Researcher: The target is a bacteriocin immunity protein from Lactobacillaceae: MVDKNEVIKVMKSLSLEMNKQHKNSQTAQYVEETLVELEKSEGVAFTGTLQYFLNRAPVVKLSDSITFTEKEKALWHEVRSFNDLGNNLMGVGL

The starting design is an 85-residue minibinder: SKERIIDKILESVEDVLVAAGISAEDRRYIKRQIRELVKYQMATNGPYEDLAKKVFNLLRSVGIAKAKARMLTDIIVEMVQIGIQ

Predicted structure:
């Protein structure tokens, strides 16, 4: 269900866009650091890293006081849609 | 302004509730209640331990399992502390 390649594709896009719009922000740095860890990981470690990021990233974003562009919002939402570990969908989601 | 601060806190609360798999209906209810709790926290400047109790009880009241409710409470209280300062 969770496709590592698709997650990394979206995370790369998010990192790229944030480095255009919010270069050197703590949030952009956290996204980039998480991307590196996701690329190195597989299986349970991958999903755990993703879940941890999804839990902590909103705290980091809040402390940065940055305002996302519409493109950043869309990518942020897309990466969060991969957290389908059975809680947000009726059955197996996409 | 106070409303802008609260709105930013609630954006981050929404993100973590989505990550935790909370339904849209429950997220709307939880955010409405958290808005009032944050207003109260700002007005009274009381101990965050009291806020934590209220948030935990709120999450339990909508059927969130104890361990998940504890994790979400800790994150949400941290968000409120960050957003208010």
């Amino acid at each position: 269900m969770v496709d590592k390649n698709e997650v990394i594709k979206v995370m790369k896009s998010l990192s790229l866009e944030m480095n255009k719009q919010h270069k050197n922000s703590q949030t952009a740095q956290y996204v980039e650091e998480t991307l590196v860890e996701l690329e190195k990981s597989e299986g349970v470690a991958f999903t755990g890293t993703l879940q941890y990021f999804l839990n902590r990233a909103p705290v980091v974003k809040l402390s940065d006081s940055i305002t996302f562009t519409e493109k950043e919002k869309a990518l942020w939402h897309e990466v969060r849609s991969f957290n389908d570990l059975g809680n947000n969908l009726m059955g197996v989601g996409l | 302004s106070k409303e802008r601060i609260i709105d930013k806190i609630l954006e981050s609360v929404e993100d973590v509730l989505v990550a935790a798999g909370i339904s849209a209906e429950d997220r709307r209810y939880i955010k409405r209640q958290i808005r009032e709790l944050v207003k109260y926290q700002m007005a009274t400047n009381g101990p965050y331990e009291d806020l934590a109790k209220k948030v935990f009880n709120l999450l339990r009241s909508v059927g969130i399992a104890k361990a998940k409710a504890r994790m979400l409470t800790d994150i949400i209280v941290e968000m409120v502390q960050i957003g208010i300062q």

How does it sit?

Modeller: All structures and binding effects here are computed, and confirming them would take experiments. The binder lays helices 1 and 4 against a helical face of the target. From helix 1, Glu11 forms a salt bridge with target Lys61, Ser12 and Asp15 meet target Pro58, and Ala19 rests against target Leu54. Asp15 also hydrogen-bonds to target Trp76 and Arg80. From helix 4, Glu78 pairs with target Arg56, while Met79 and Ile82 together cover the target's Pro58, Val59, Leu62 and Ser63.

Researcher: What does S12K do in helix 1?

Modeller: Predicted affinity decreases sharply. Serine hydrogen-bonds to the backbone of target Pro58 and nestles against that residue and Leu62. With lysine, the binder cannot be placed reliably, perhaps because a long, charged chain fits this hydrophobic patch poorly.

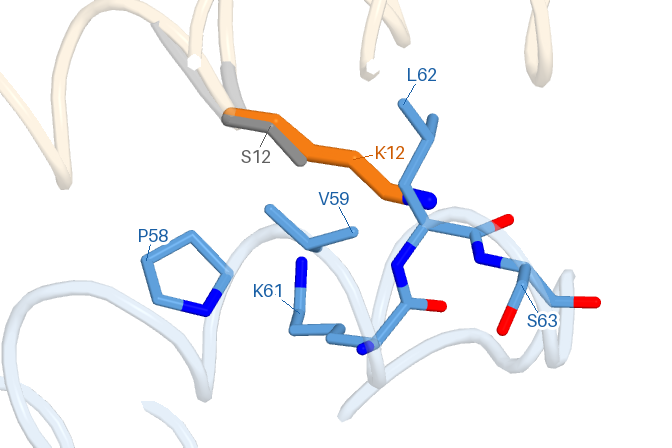
S12K laid onto the earlier pose near target Pro58 and Leu62, with the old side chain gray, the new one orange and target residues blue. In every panel, a dashed line is a polar contact in that particular model; only those that persist from model to model count as bonds in the text.

Researcher: And A19L, further along that helix?

Modeller: It decreases predicted affinity. Leucine keeps alanine's contact with target Leu54 and backbone hydrogen bond to Asn83, and also presses against target Arg80 and Asn83. Binder Asp15 trades its packing and backbone bond with Arg80 for a salt bridge, so the extra bulk may disturb the neighbouring fit.

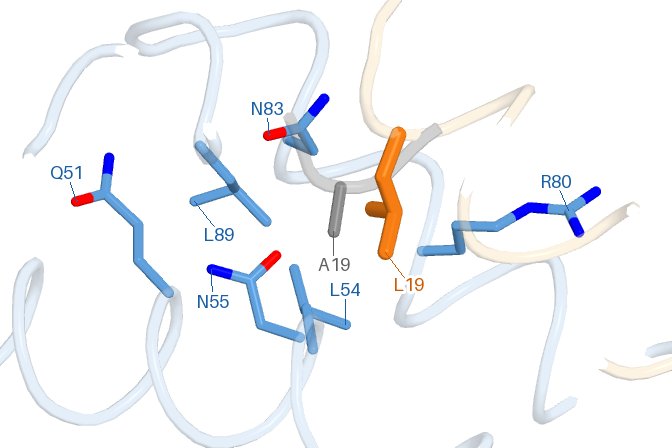
A19L among target Leu54, Arg80 and Asn83.

Researcher: What about A19G?

Modeller: Predicted affinity increases, and this becomes the working design. Glycine gives up target Leu54, but its backbone hydrogen-bonds to target Gln51. Binder Val16 and Met71 now meet target Asn55, and binder Val18 meets target Arg80. Removing the side chain probably lets the helix settle closer.

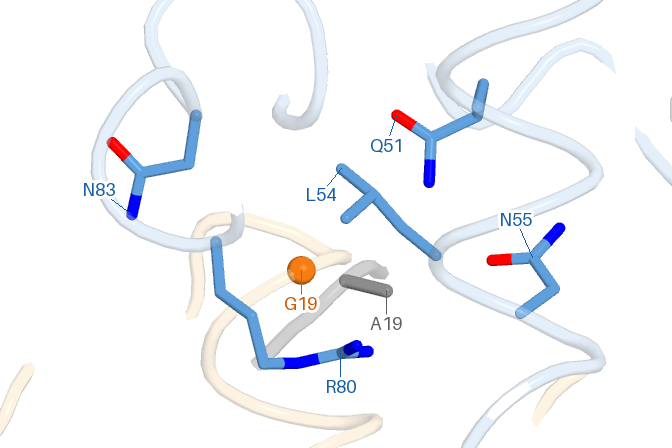
A19G with target Gln51, Leu54 and Asn83.

Researcher: How does G83I fare in helix 4?

Modeller: There is a decrease in predicted affinity. Isoleucine leans on target Leu62, which glycine only grazes, but binder Ser12 loses that same partner, and binder Val16 moves from target Asn55 to Pro58. The new contact seems to displace existing ones.

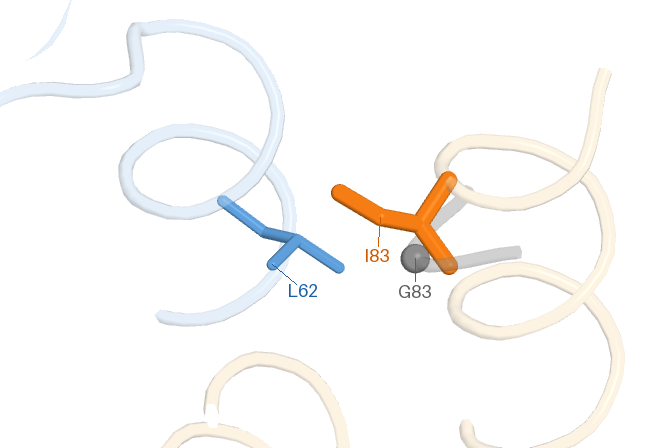
G83I beside target Leu62.

Researcher: What happens with K8L in helix 1?

Modeller: Predicted affinity decreases steeply. Lysine only skims target Leu62, yet the leucine variant has no dependable binding arrangement. The contacts do not explain so large an effect.

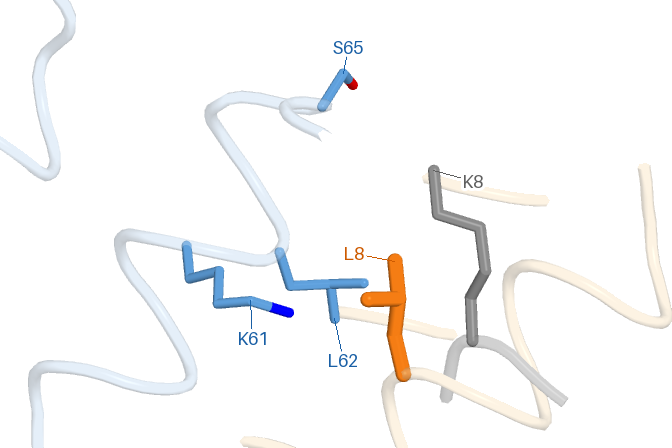
K8L superimposed on the earlier pose, near target Lys61, Leu62 and Ser65.

Researcher: And A20F, on the same helix?

Modeller: This substitution decreases predicted affinity. Alanine hardly reaches target Gln51, Gly86 and Asn87, whereas phenylalanine lies against target Asn55 and Met90. Binder Val16 and Met71 both lose Asn55, suggesting that the ring competes with them.

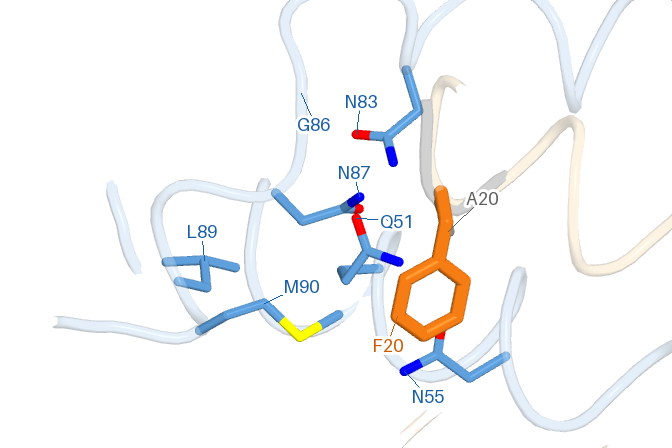
A20F with target Asn55 and Met90.

Researcher: What comes of G19Y?

Modeller: A large decrease in predicted affinity. Tyrosine contacts target Leu54 and Asn55, but the backbone bond to target Gln51 disappears. Binder Val16 and Val18 also lose their packing, which fits the idea that bulk here holds the helix away.

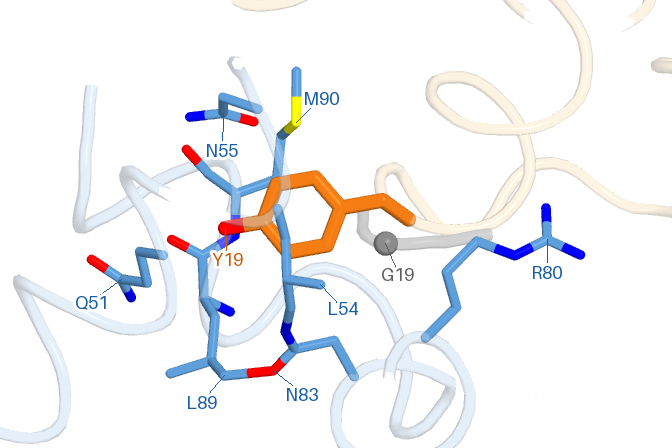
G19Y among target Gln51, Leu54 and Asn55.

Researcher: How about V16N, a turn earlier?

Modeller: Predicted affinity decreases greatly. Valine sits against target Asn55, while asparagine only brushes it and its surroundings. Binder Val18 and Met71 lose their packing too, and binder Gly19 switches its bond from target Gln51 to Asn83. Valine's compact, nonpolar shape may seat this whole stretch.

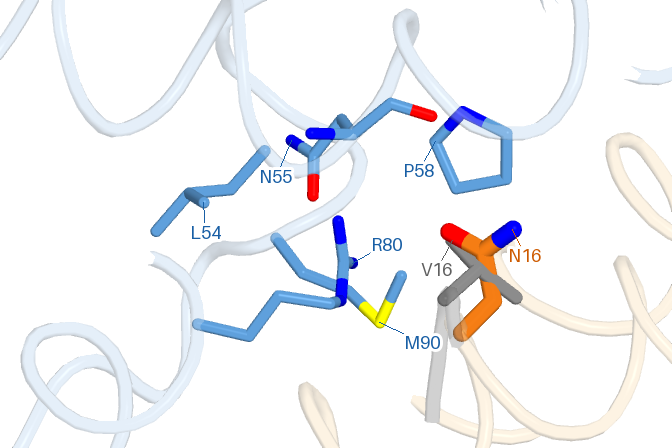
V16N near target Leu54, Asn55, Pro58 and Arg80.

Researcher: What does E78L do in helix 4?

Modeller: It strongly decreases predicted affinity. Glutamate forms a salt bridge with target Arg56 and rests on Val59, and with leucine no trustworthy placement emerges. Leucine could offer nonpolar contact but cannot pair with arginine's charge, which is the likely problem.

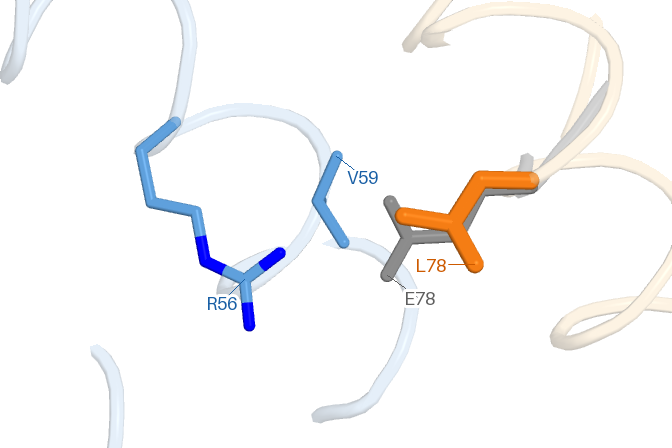
E78L with target Arg56 and Val59.

Researcher: And A20T, back in helix 1?

Modeller: Predicted affinity decreases. Threonine, like alanine, makes only glancing contact, now with target Asn83 and Met90. Binder Gly19 exchanges target Gln51 for Asn83, binder Val16 slides from target Asn55 to Pro58, and binder Val18 leaves target Arg80. Branching next to the backbone may unsettle the fit.

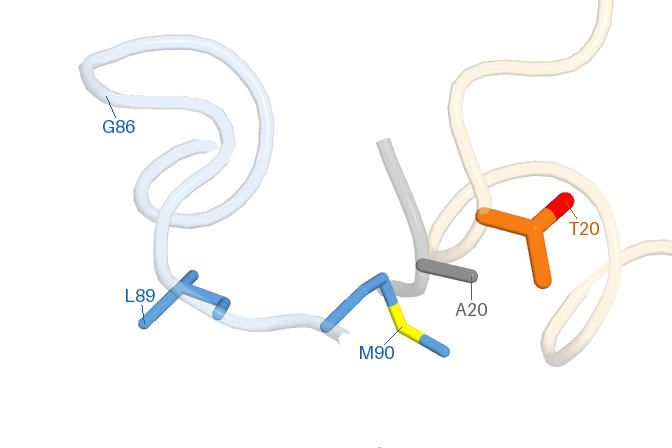
A20T near target Gly86, Leu89 and Met90.

Researcher: What about A20N?

Modeller: Here predicted affinity increases, so the working design now carries A19G/A20N. Asparagine replaces alanine's marginal contacts with a hydrogen bond to target Asn55, and nothing is lost elsewhere. Its amide apparently reaches a polar partner without crowding the neighbours.

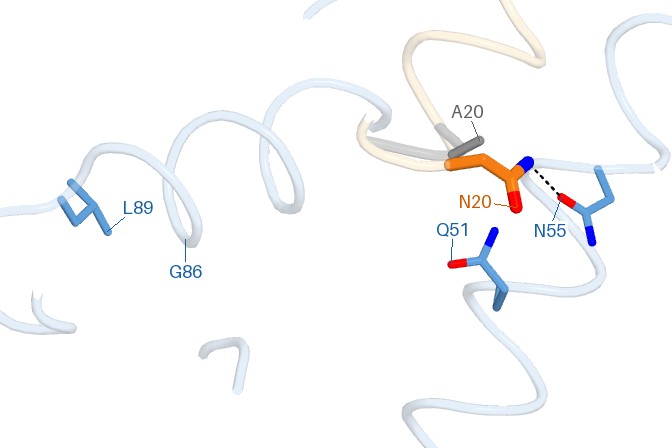
A20N with target Gln51 and Asn55.

Researcher: How does the trial of nearby V18F turn out?

Modeller: Predicted affinity decreases heavily. Valine lies against target Arg80, but with phenylalanine the binder's position becomes uncertain. The ring may be too large for such a close approach.

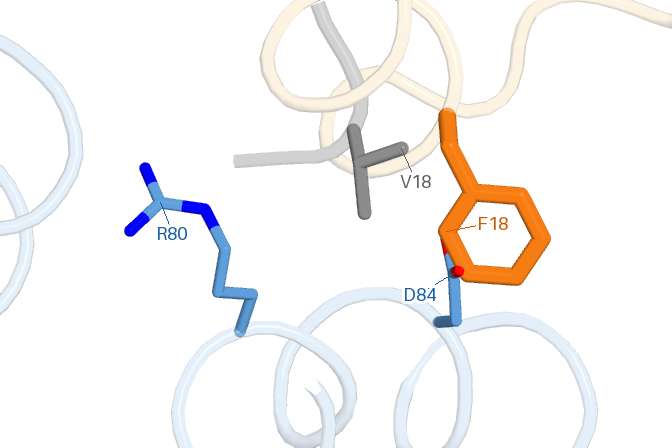
V18F overlaid on the earlier pose, beside target Arg80 and Asp84.

Researcher: And E78W in helix 4?

Modeller: The decrease in predicted affinity is large. The salt bridge to target Arg56 and contact with Val59 vanish, and the binder shifts, leaving tryptophan faintly touching target Asn55, Asn88 and Leu89. Together with E78L, this suggests that the charge pair holds the binder in register.

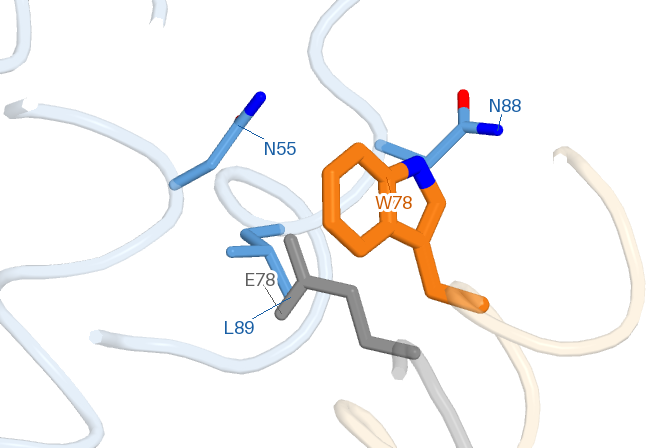
E78W near target Asn55, Asn88 and Leu89, with the old binder laid onto the new pose.

Researcher: What does S12A do in helix 1?

Modeller: Predicted affinity is essentially unchanged, and serine stays. Both residues fit against target Leu62. Given the lysine result, small size seems to matter more than the hydroxyl.

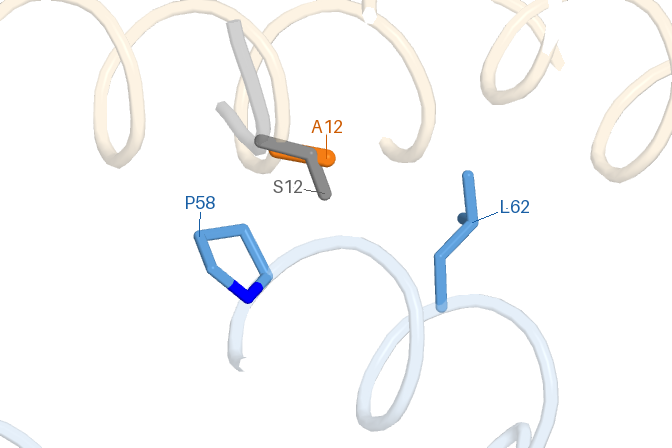
S12A with target Pro58 and Leu62.

Researcher: How about K8N?

Modeller: It leaves predicted affinity about the same and is not carried forward. Asparagine grazes target Leu62 just as lysine does. Binder Val18 gains a backbone hydrogen bond to target Asn83, without evident benefit.

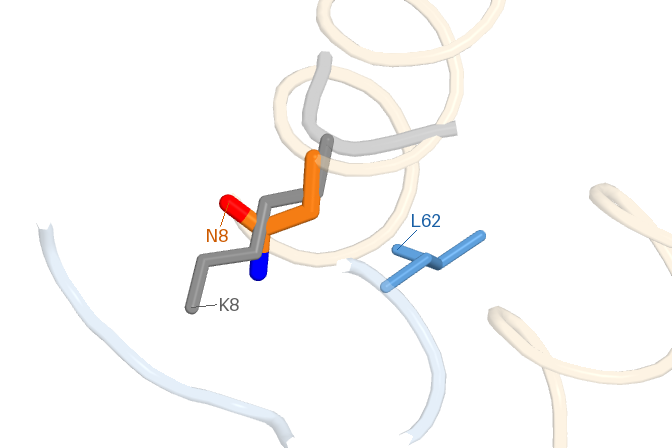
K8N beside target Leu62.

Researcher: What happens with I75Q in helix 4?

Modeller: Predicted affinity decreases. Isoleucine rests against target Asn55, whereas glutamine hydrogen-bonds to target Arg56. That bond may not repay the lost packing and the cost of stripping water from an amide.

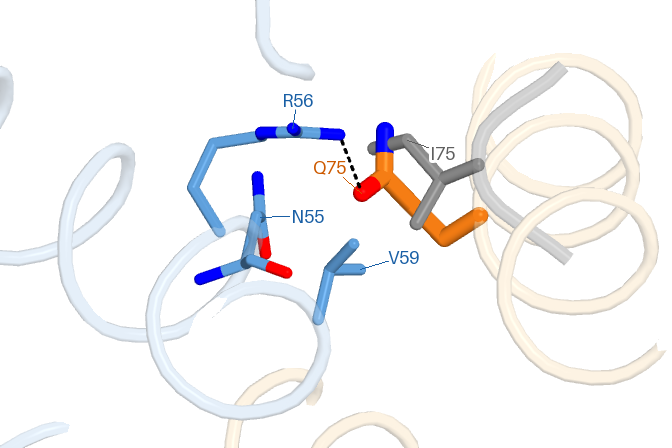
I75Q among target Asn55, Arg56 and Val59.

Researcher: And M79L, a turn along?

Modeller: Predicted affinity holds roughly steady, so methionine remains. Leucine keeps target Val59 and Leu62 but loses Pro58, which binder Val16 picks up in place of target Asn55. Binder Met71 also gains target Leu94. Either hydrophobic side chain appears adequate.

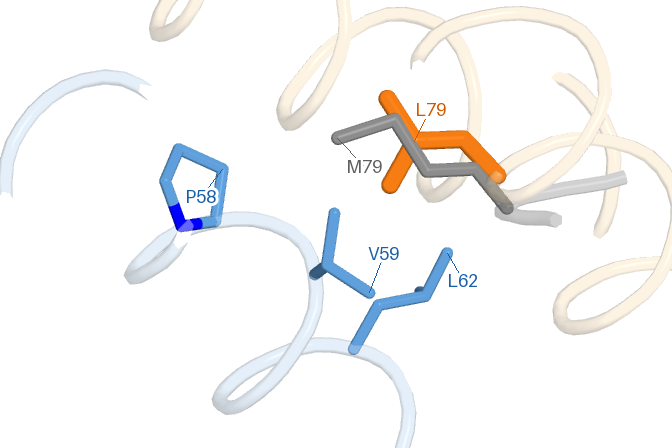
M79L with target Pro58, Val59 and Leu62.

Researcher: What does K8D do in helix 1?

Modeller: There is no appreciable change in predicted affinity, and lysine is kept. Aspartate likewise only skims target Leu62. Since lysine, asparagine and aspartate fare alike and leucine does not, polarity may matter here more than charge.

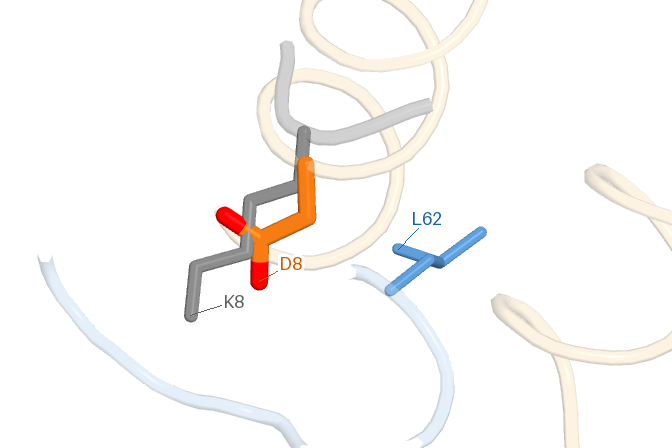
K8D beside target Leu62.

Researcher: Which design is best overall?

Modeller: The one carrying A19G/A20N, with a large increase in predicted affinity over the start and a confidently modelled interface: SKERIIDKILESVEDVLVGNGISAEDRRYIKRQIRELVKYQMATNGPYEDLAKKVFNLLRSVGIAKAKARMLTDIIVEMVQIGIQ

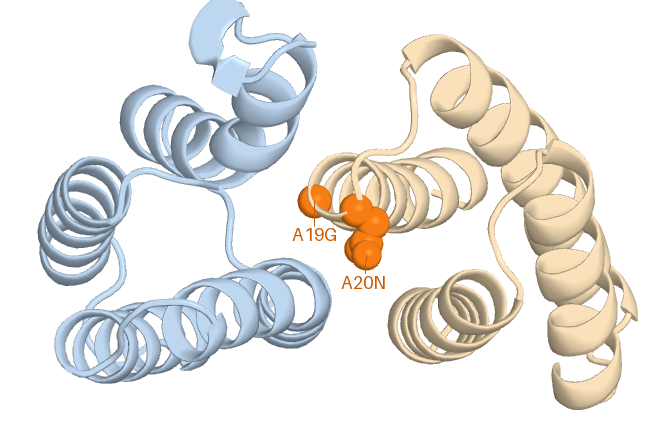
The final complex, with the target pale blue, the binder pale orange and the A19G/A20N positions as orange spheres.

Researcher: So what does this target want from a binder?

Modeller: On binder helix 1, the predictions favor a close fit: glycine at 19, whose backbone bonds to target Gln51 and Asn83, and asparagine at 20, bonding to target Asn55. They favor valines at 16 and 18, against target Asn55 and Arg80, a small residue at 12 and a polar one at 8. Binder Asp15 engages target Pro58, Trp76 and Arg80, though no substitution tests it.

On helix 4, they favor glutamate at 78 for target Arg56, isoleucine at 75 for target Asn55, and methionine or leucine at 79 over target Val59 and Leu62, with the untested binder Ile82 alongside. They disfavor bulky replacements at binder positions 12, 18, 19, 20 and 83, threonine at 20, amides at 16 and 75, and hydrophobic residues at 8 and 78. An added contact seems most useful when it leaves the existing ones intact.